Side-chain replacements in a nanobody against an Acinetobacter IclR-type protein

A glycine, offering only backbone to anything resting on it, sat in a loop amid the helices and strands of this site. The target was an HTH iclR-type domain-containing protein from Acinetobacter, and the binder was a nanobody (VHH). Every structure and binding effect described here was computed rather than measured.

Target sequence: MNPNQKSVSNQVLAVGRTIGVLKFAVNETKPFQVSDVAKSVNDVNSFTVLRYIKTLIELGYIEKTTCFKYQATSLAKELINVSH

Starting nanobody: QVQLVESGGGLVQVGGSLRLSCVVSGSIPSPGLMGWYRQAPGKRREMVADIAALGLTLYAGSVKGRFTISRDNAKKTSYLQMNNVKPEDTGVYYCRLTTWGDYWGQGTQVTVSS

Modelled complex:
Amino acid sequence: MNPNQKSVSNQVLAVGRTIGVLKFAVNETKPFQVSDVAKSVNDVNSFTVLRYIKTLIELGYIEKTTCFKYQATSLAKELINVSH
Amino acid sequence: QVQLVESGGGLVQVGGSLRLSCVVSGSIPSPGLMGWYRQAPGKRREMVADIAALGLTLYAGSVKGRFTISRDNAKKTSYLQMNNVKPEDTGVYYCRLTTWGDYWGQGTQVTVSS
């Protein structure tokens, strides 16, 4: 596998993994920890999960509730659950 | 420290318009989620509108079509344009910023008179 294919694959994986974290968060009914996500989202360790959660907080789709706990915002829930 | 300062509240006649502003002062690590909430006397504080960093919005059903939330990330400011106001819109309006912390303004009074 050449470096260009690996680089493109990593970019696609990060997008899919971030969407997976967002879907996990939207489906949770109570605040969750990084470890809860890492157990649920395949091939993503806790360090990487935290980086995705950080990005989603900065965008307004996840919020921090208490020490080391997180939840989806109402806006994120509407984004995922909008019907056409 | 992070402070949220609302302005633009006051008295407005039924059917009129009013624009609220919220300026975030201090150093924040990211734009986060901005919102407006309100509390009428004897009632619980309720969400009015939210706006994500990239502009996606959510409105309470009671204000949809009448109120518009917007933001200017460069100025760290959110706006609530209130059109066709009704008596039930009377209350204290609070701006909110949710990022790595949860921050609230002190509120601005909006009073709708007939």

Numbering is sequential along each chain, not by an antibody scheme. Initially, the binder's CDR1 lay against target E58, G60 and T73. CDR2 covered target L59, Y61 and a helix bearing S74, L75, E78 and L79, while CDR3 reached target K54, I57 and E63. Each replacement was compared with the parent sequence, meaning the best design up to that round.

1. Carrying I to W at position 51, the binder formed a far weaker predicted interaction than the parent sequence. This CDR2 isoleucine had only grazed target L75, and the variant could not be placed reliably. Position 51 usually faces into the nanobody fold, so the bulky indole may have disturbed the loop's support.

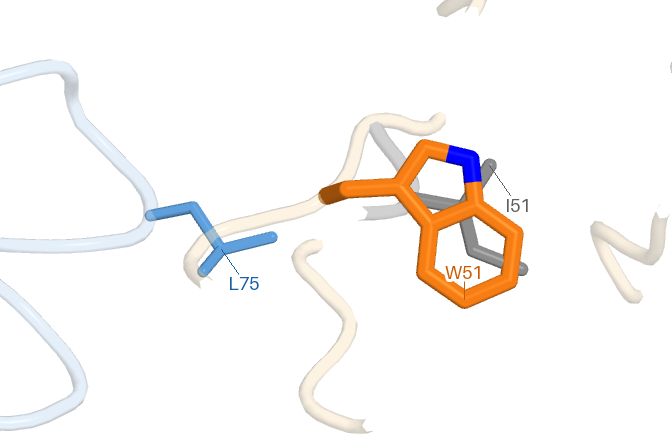
I to W at position 51, overlaid on the parent pose near target L75, with the old side chain gray, the new one orange and the target blue. The close-ups each come from a single predicted structure, whose polar contacts are dashed; only those that persist from model to model count as bonds in the text.

2. The binder with L to E at position 33 was expected to bind far less avidly than the parent sequence. This CDR1 leucine had rested on target G60 and T73, whereas glutamate gave no dependable pose. Burying a carboxylate against that uncharged loop surface would probably be costly.

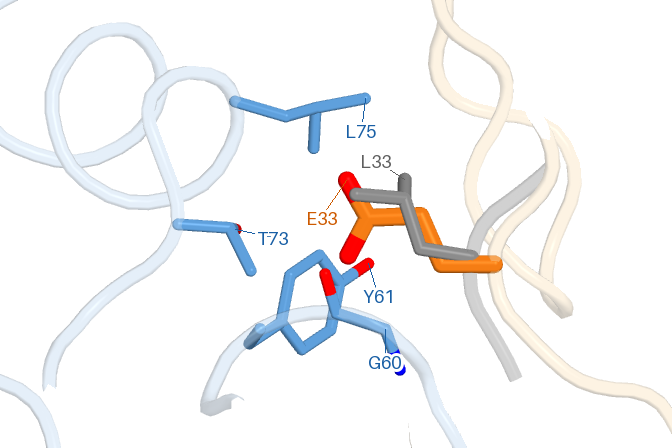
L to E at position 33, overlaid on the parent pose beside target G60, Y61, T73 and L75.

3. With the parent sequence as the baseline, T to P at position 98 kept predicted affinity about level. The CDR3 threonine had leaned on target E63, while proline only brushed E63 and K64. That contact apparently contributed little, and the replacement was not kept.

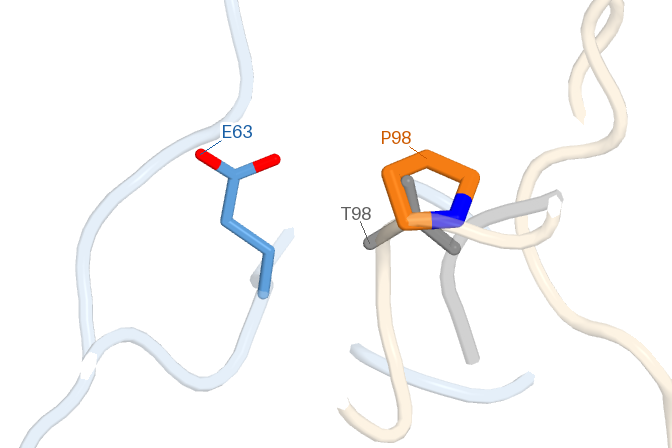
T to P at position 98, beside target E63.

4. The binder carrying L to V at position 33 underperformed the parent sequence in predicted binding. Leucine had covered target G60 and T73, but the valine variant's placement was uncertain. Since valine is also nonpolar, its shorter, beta-branched shape was the likelier problem.

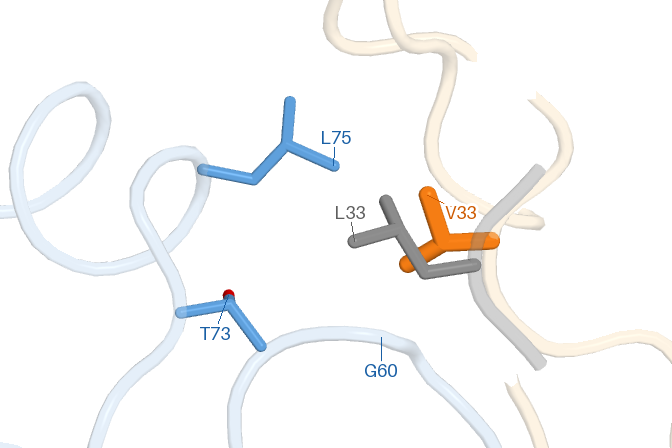
L to V at position 33, with target G60, T73 and L75.

5. After L to N at position 33, computed binding fell far below that of the parent sequence. No trustworthy pose replaced leucine's fit against target G60 and T73. Asparagine roughly resembles leucine in outline but is polar, suggesting that this spot needed hydrophobic character as well as shape.

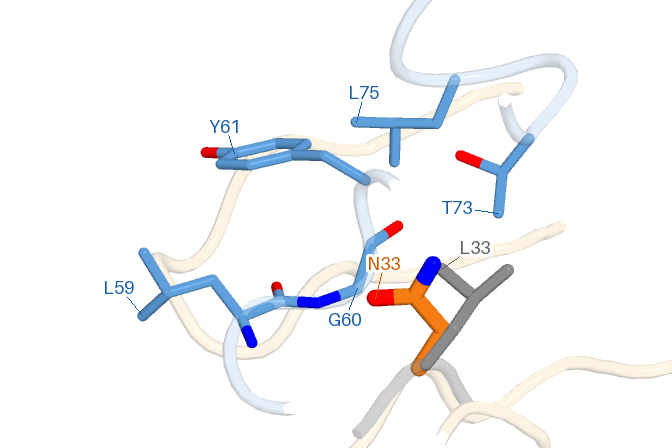
L to N at position 33, overlaid on the parent pose near target L59, G60, Y61, T73 and L75.

6. The variant with A to L at position 53 was predicted to engage the target more strongly than the parent sequence, and was carried forward. This CDR2 residue kept its backbone hydrogen bond and packing with target L59 and now also reached target E58, plausibly filling space that alanine left empty. Elsewhere, binder P31 took over from S30 against target E58, and binder L56 shifted from target L75 to Y61.

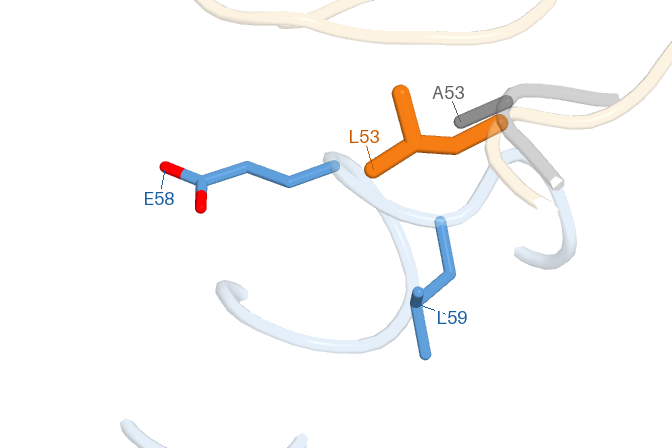
A to L at position 53, with target E58 and L59.

7. Carrying L to P at position 33, the binder formed a far weaker modelled interaction than the parent sequence. Leucine had touched target G60, T73 and L75 in this parent, and proline left the binding mode unresolved. Its ring has less reach and restricts the backbone, either of which could have spoiled the fit.

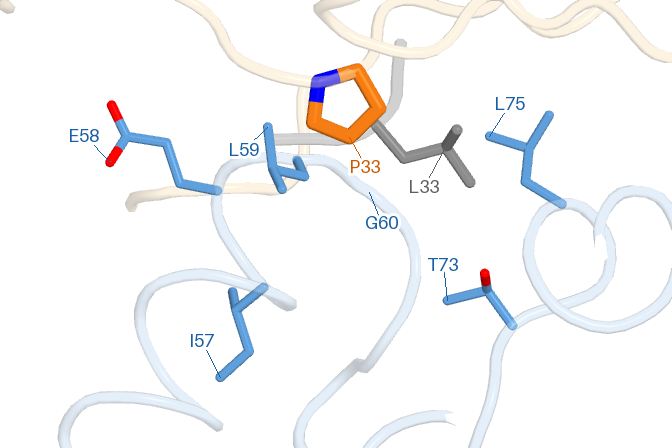
L to P at position 33, with target residues including G60, T73 and L75.

8. The binder with P to T at position 31 was expected to bind about as avidly as the parent sequence. Threonine lay against target E58 as the CDR1 proline had, although binder W100 lost a contact with target K64. Another compact residue seemed acceptable here, but proline stayed.

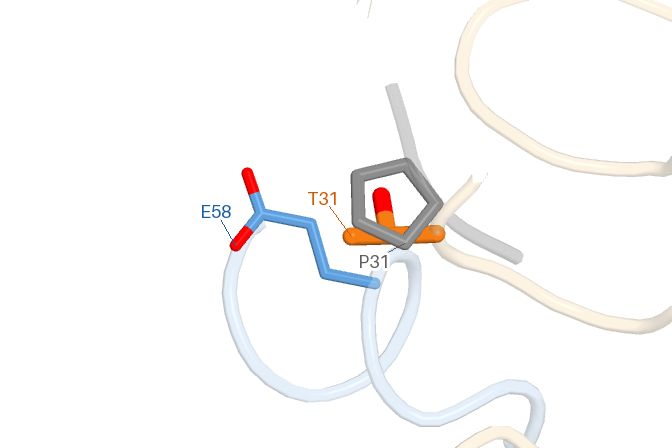
P to T at position 31, beside target E58.

9. Relative to the parent sequence, L to V at position 53 lowered predicted affinity. Valine preserved the backbone hydrogen bond and packing with target L59 but fell short of E58. Binder P31 also lost target E58, and binder L58 lost target L75, so the shorter side chain may have loosened the wider fit.

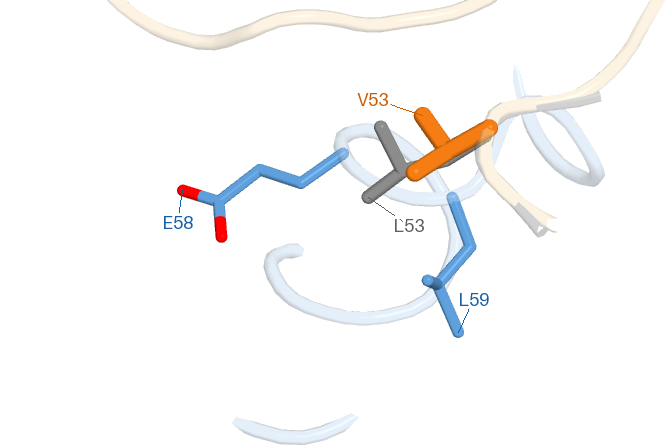
L to V at position 53, with target E58 and L59.

10. The binder carrying L to F at position 53 roughly matched the parent sequence in computed binding. Phenylalanine held both interactions with target L59 without touching E58, and binder L56 moved from target Y61 back to L75. Sufficient nonpolar bulk therefore seemed more important than the E58 contact itself. Leucine was retained.

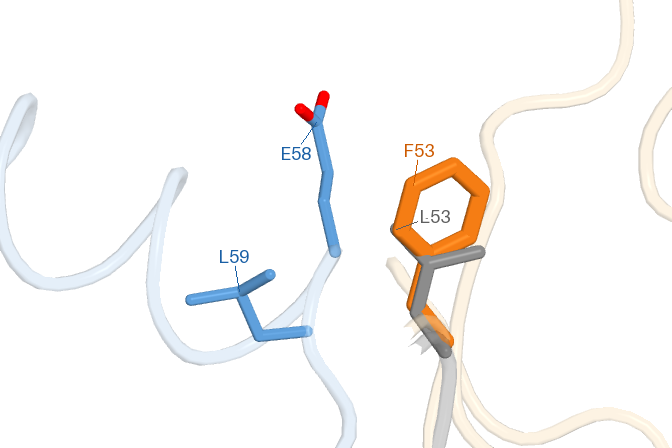
L to F at position 53, with target E58 and L59.

11. After W to H at position 100, predicted binding improved on the parent sequence, and the replacement was kept. The CDR3 tryptophan had spanned target K54, I57, K64 and Y70. Histidine gave up K64 and Y70 but packed against target E58 and hydrogen-bonded to it, as binder S30 now did too. These polar partners for the glutamate apparently outweighed the losses, which included binder G32's backbone bond to E58. Binder L56 also traded target Y61 for L75.

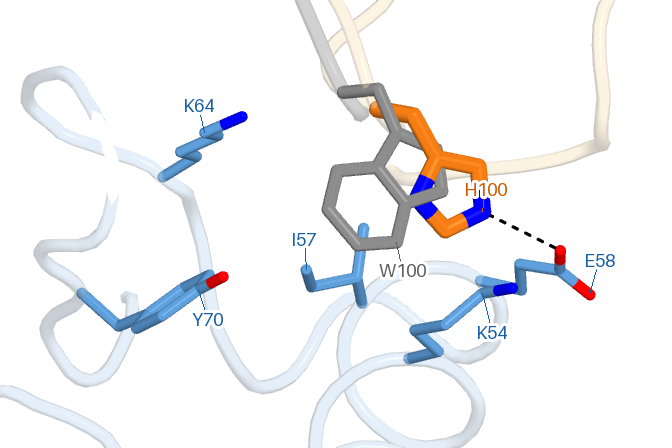
W to H at position 100, with target K54, I57, E58, K64 and Y70.

12. The variant with H to I at position 100 was predicted to engage the target far less strongly than the parent sequence. Isoleucine kept only target I57, losing K54 and E58, and its side chain could not replace histidine's hydrogen bond. Binder S30's bond to target E58 also vanished, and the return of binder G32's backbone bond evidently did not compensate.

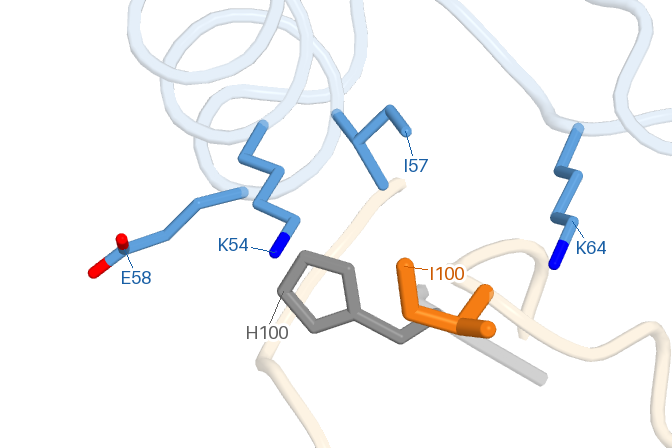
H to I at position 100, with target K54, I57, E58 and K64.

13. Carrying L to V at position 33, now in the updated background, the binder formed a far weaker predicted interaction than the parent sequence. This time a pose emerged, in which valine touched target G60 and L75 but lost T73, while binder A52 lost target L75. That supported the inference that leucine's reach mattered.

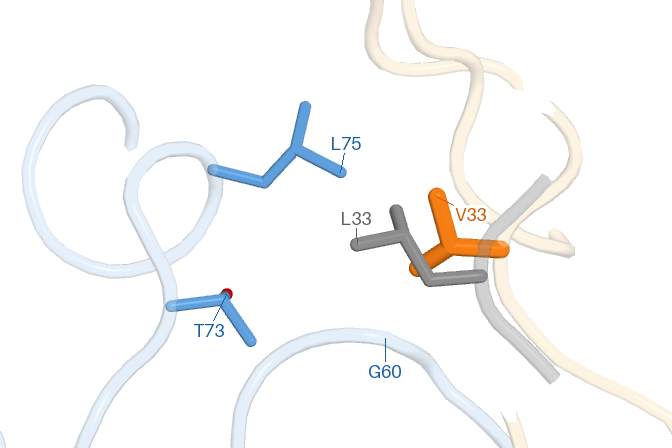
L to V at position 33, beside target G60, T73 and L75.

14. The binder with P to L at position 31 was expected to bind less avidly than the parent sequence. Proline had sat against target E58, whereas leucine hardly met it, and binder S30 lost its hydrogen bond there. Since threonine had been tolerated earlier, extra bulk seemed a better explanation than loss of the ring.

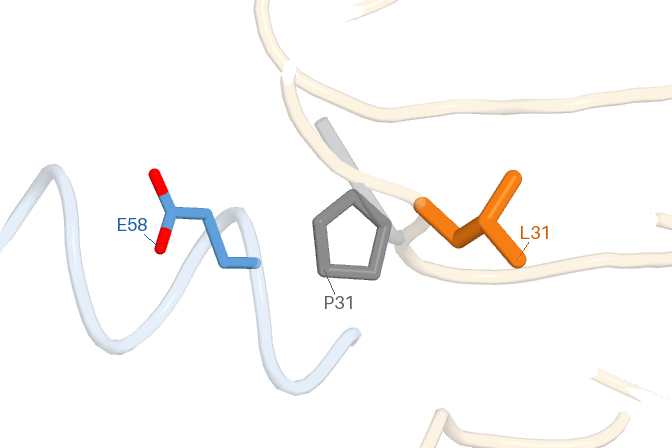
P to L at position 31, beside target E58.

15. With the parent sequence as the baseline, L to N at position 53 lowered computed affinity. Asparagine kept leucine's interactions with target L59 and added a hydrogen bond to the backbone of target E58, while binder P31 lost contact with E58. The new bond probably did not repay the cost of stripping water from an amide beside a nonpolar residue.

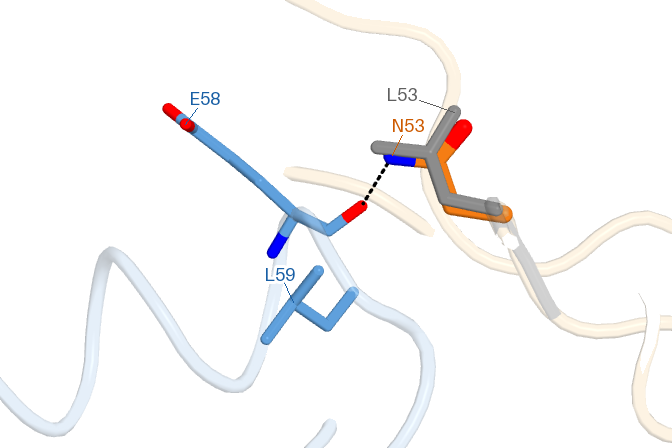
L to N at position 53, with target E58 and L59.

16. The binder carrying H to L at position 100 underperformed the parent sequence in modelled binding. Like isoleucine, leucine retained only target I57, and the hydrogen bonds to target E58 from binder positions 30 and 100 disappeared. This again pointed to histidine's polar ring, though the contacts did not explain why leucine cost less than isoleucine.

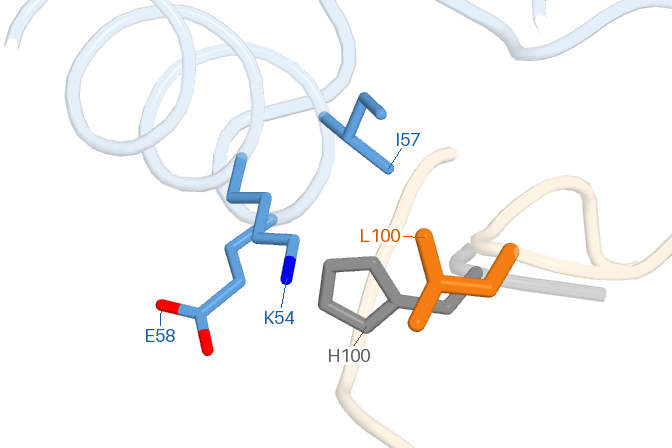
H to L at position 100, with target K54, I57 and E58.

17. After T to Y at position 98, predicted binding dropped far below that of the parent sequence. Threonine had only skimmed target I57 and E63, while tyrosine pressed against E63 and hydrogen-bonded to the backbone of target K64. However, binder S30 lost its hydrogen bond to target E58, and binder P31 its packing there. Accommodating the large ring may have pulled CDR1 out of place.

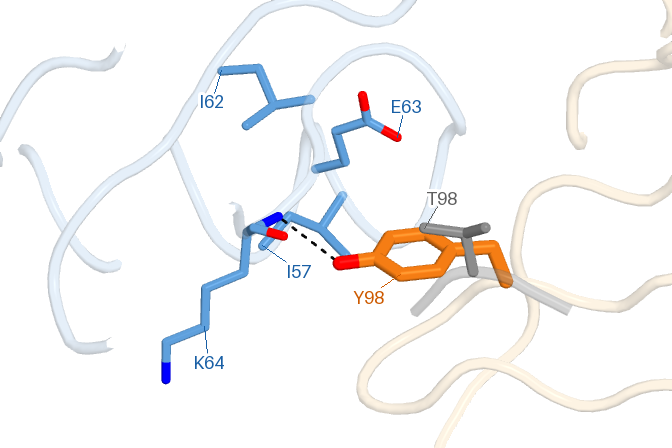
T to Y at position 98, with target I57, I62, E63 and K64.

18. The variant with L to E at position 56 was predicted to engage the target more strongly than the parent sequence, and was adopted. The CDR2 leucine had rested on target L75 and L79. Glutamate gave up L75, kept L79, and both packed against and hydrogen-bonded to target Y61. Its methylenes likely preserved nonpolar contact while its carboxylate found a partner in the tyrosine hydroxyl.

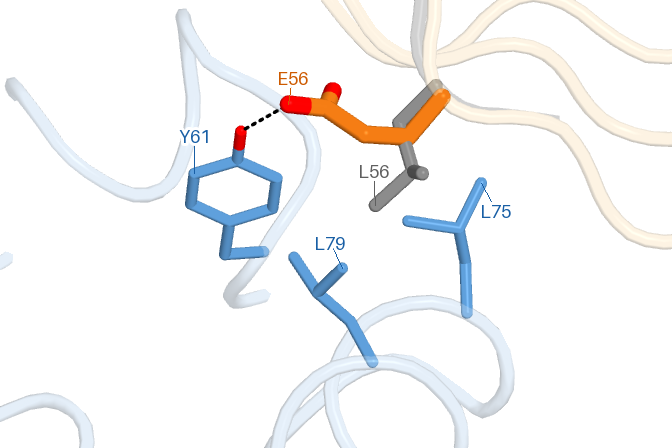
L to E at position 56, with target Y61, L75 and L79.

The best design overall combined A to L at position 53, W to H at position 100 and L to E at position 56. It was predicted to bind far better than the starting nanobody, with a confidently modelled interface.

Final nanobody: QVQLVESGGGLVQVGGSLRLSCVVSGSIPSPGLMGWYRQAPGKRREMVADIALLGETLYAGSVKGRFTISRDNAKKTSYLQMNNVKPEDTGVYYCRLTTHGDYWGQGTQVTVSS

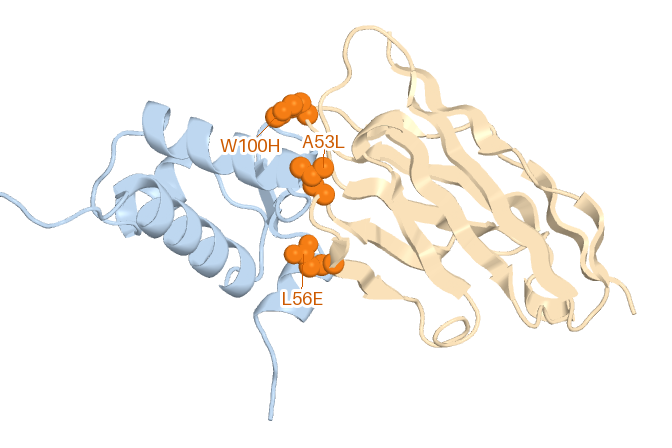
The whole final complex, with the target pale blue, the binder pale orange and the side chains that differ from the start as orange spheres.

For this target, the predictions favored nonpolar packing combined with well-placed polar partners. Binder L33, over target G60 and T73, beat every shorter, polar or charged alternative tried. Binder position 53 did best with a large hydrophobe, leucine or phenylalanine, against target L59. Binder A52, L54 and L58 extended the packing across target L59, Y61 and the helix around L75, but were never varied.

Polar side chains were favored at binder position 100, where histidine bonded to target E58 while touching K54 and I57, and at position 56, where glutamate bonded to target Y61. Binder S30 and P31 also lay against target E58, although the S30 hydrogen bond was absent from the final model. The predictions argued against aliphatic residues at binder position 100, valine or asparagine at 53, and added bulk at 31, 51 or 98. An extra hydrogen bond was not enough by itself: it appeared to help only where the side chain also suited its surroundings.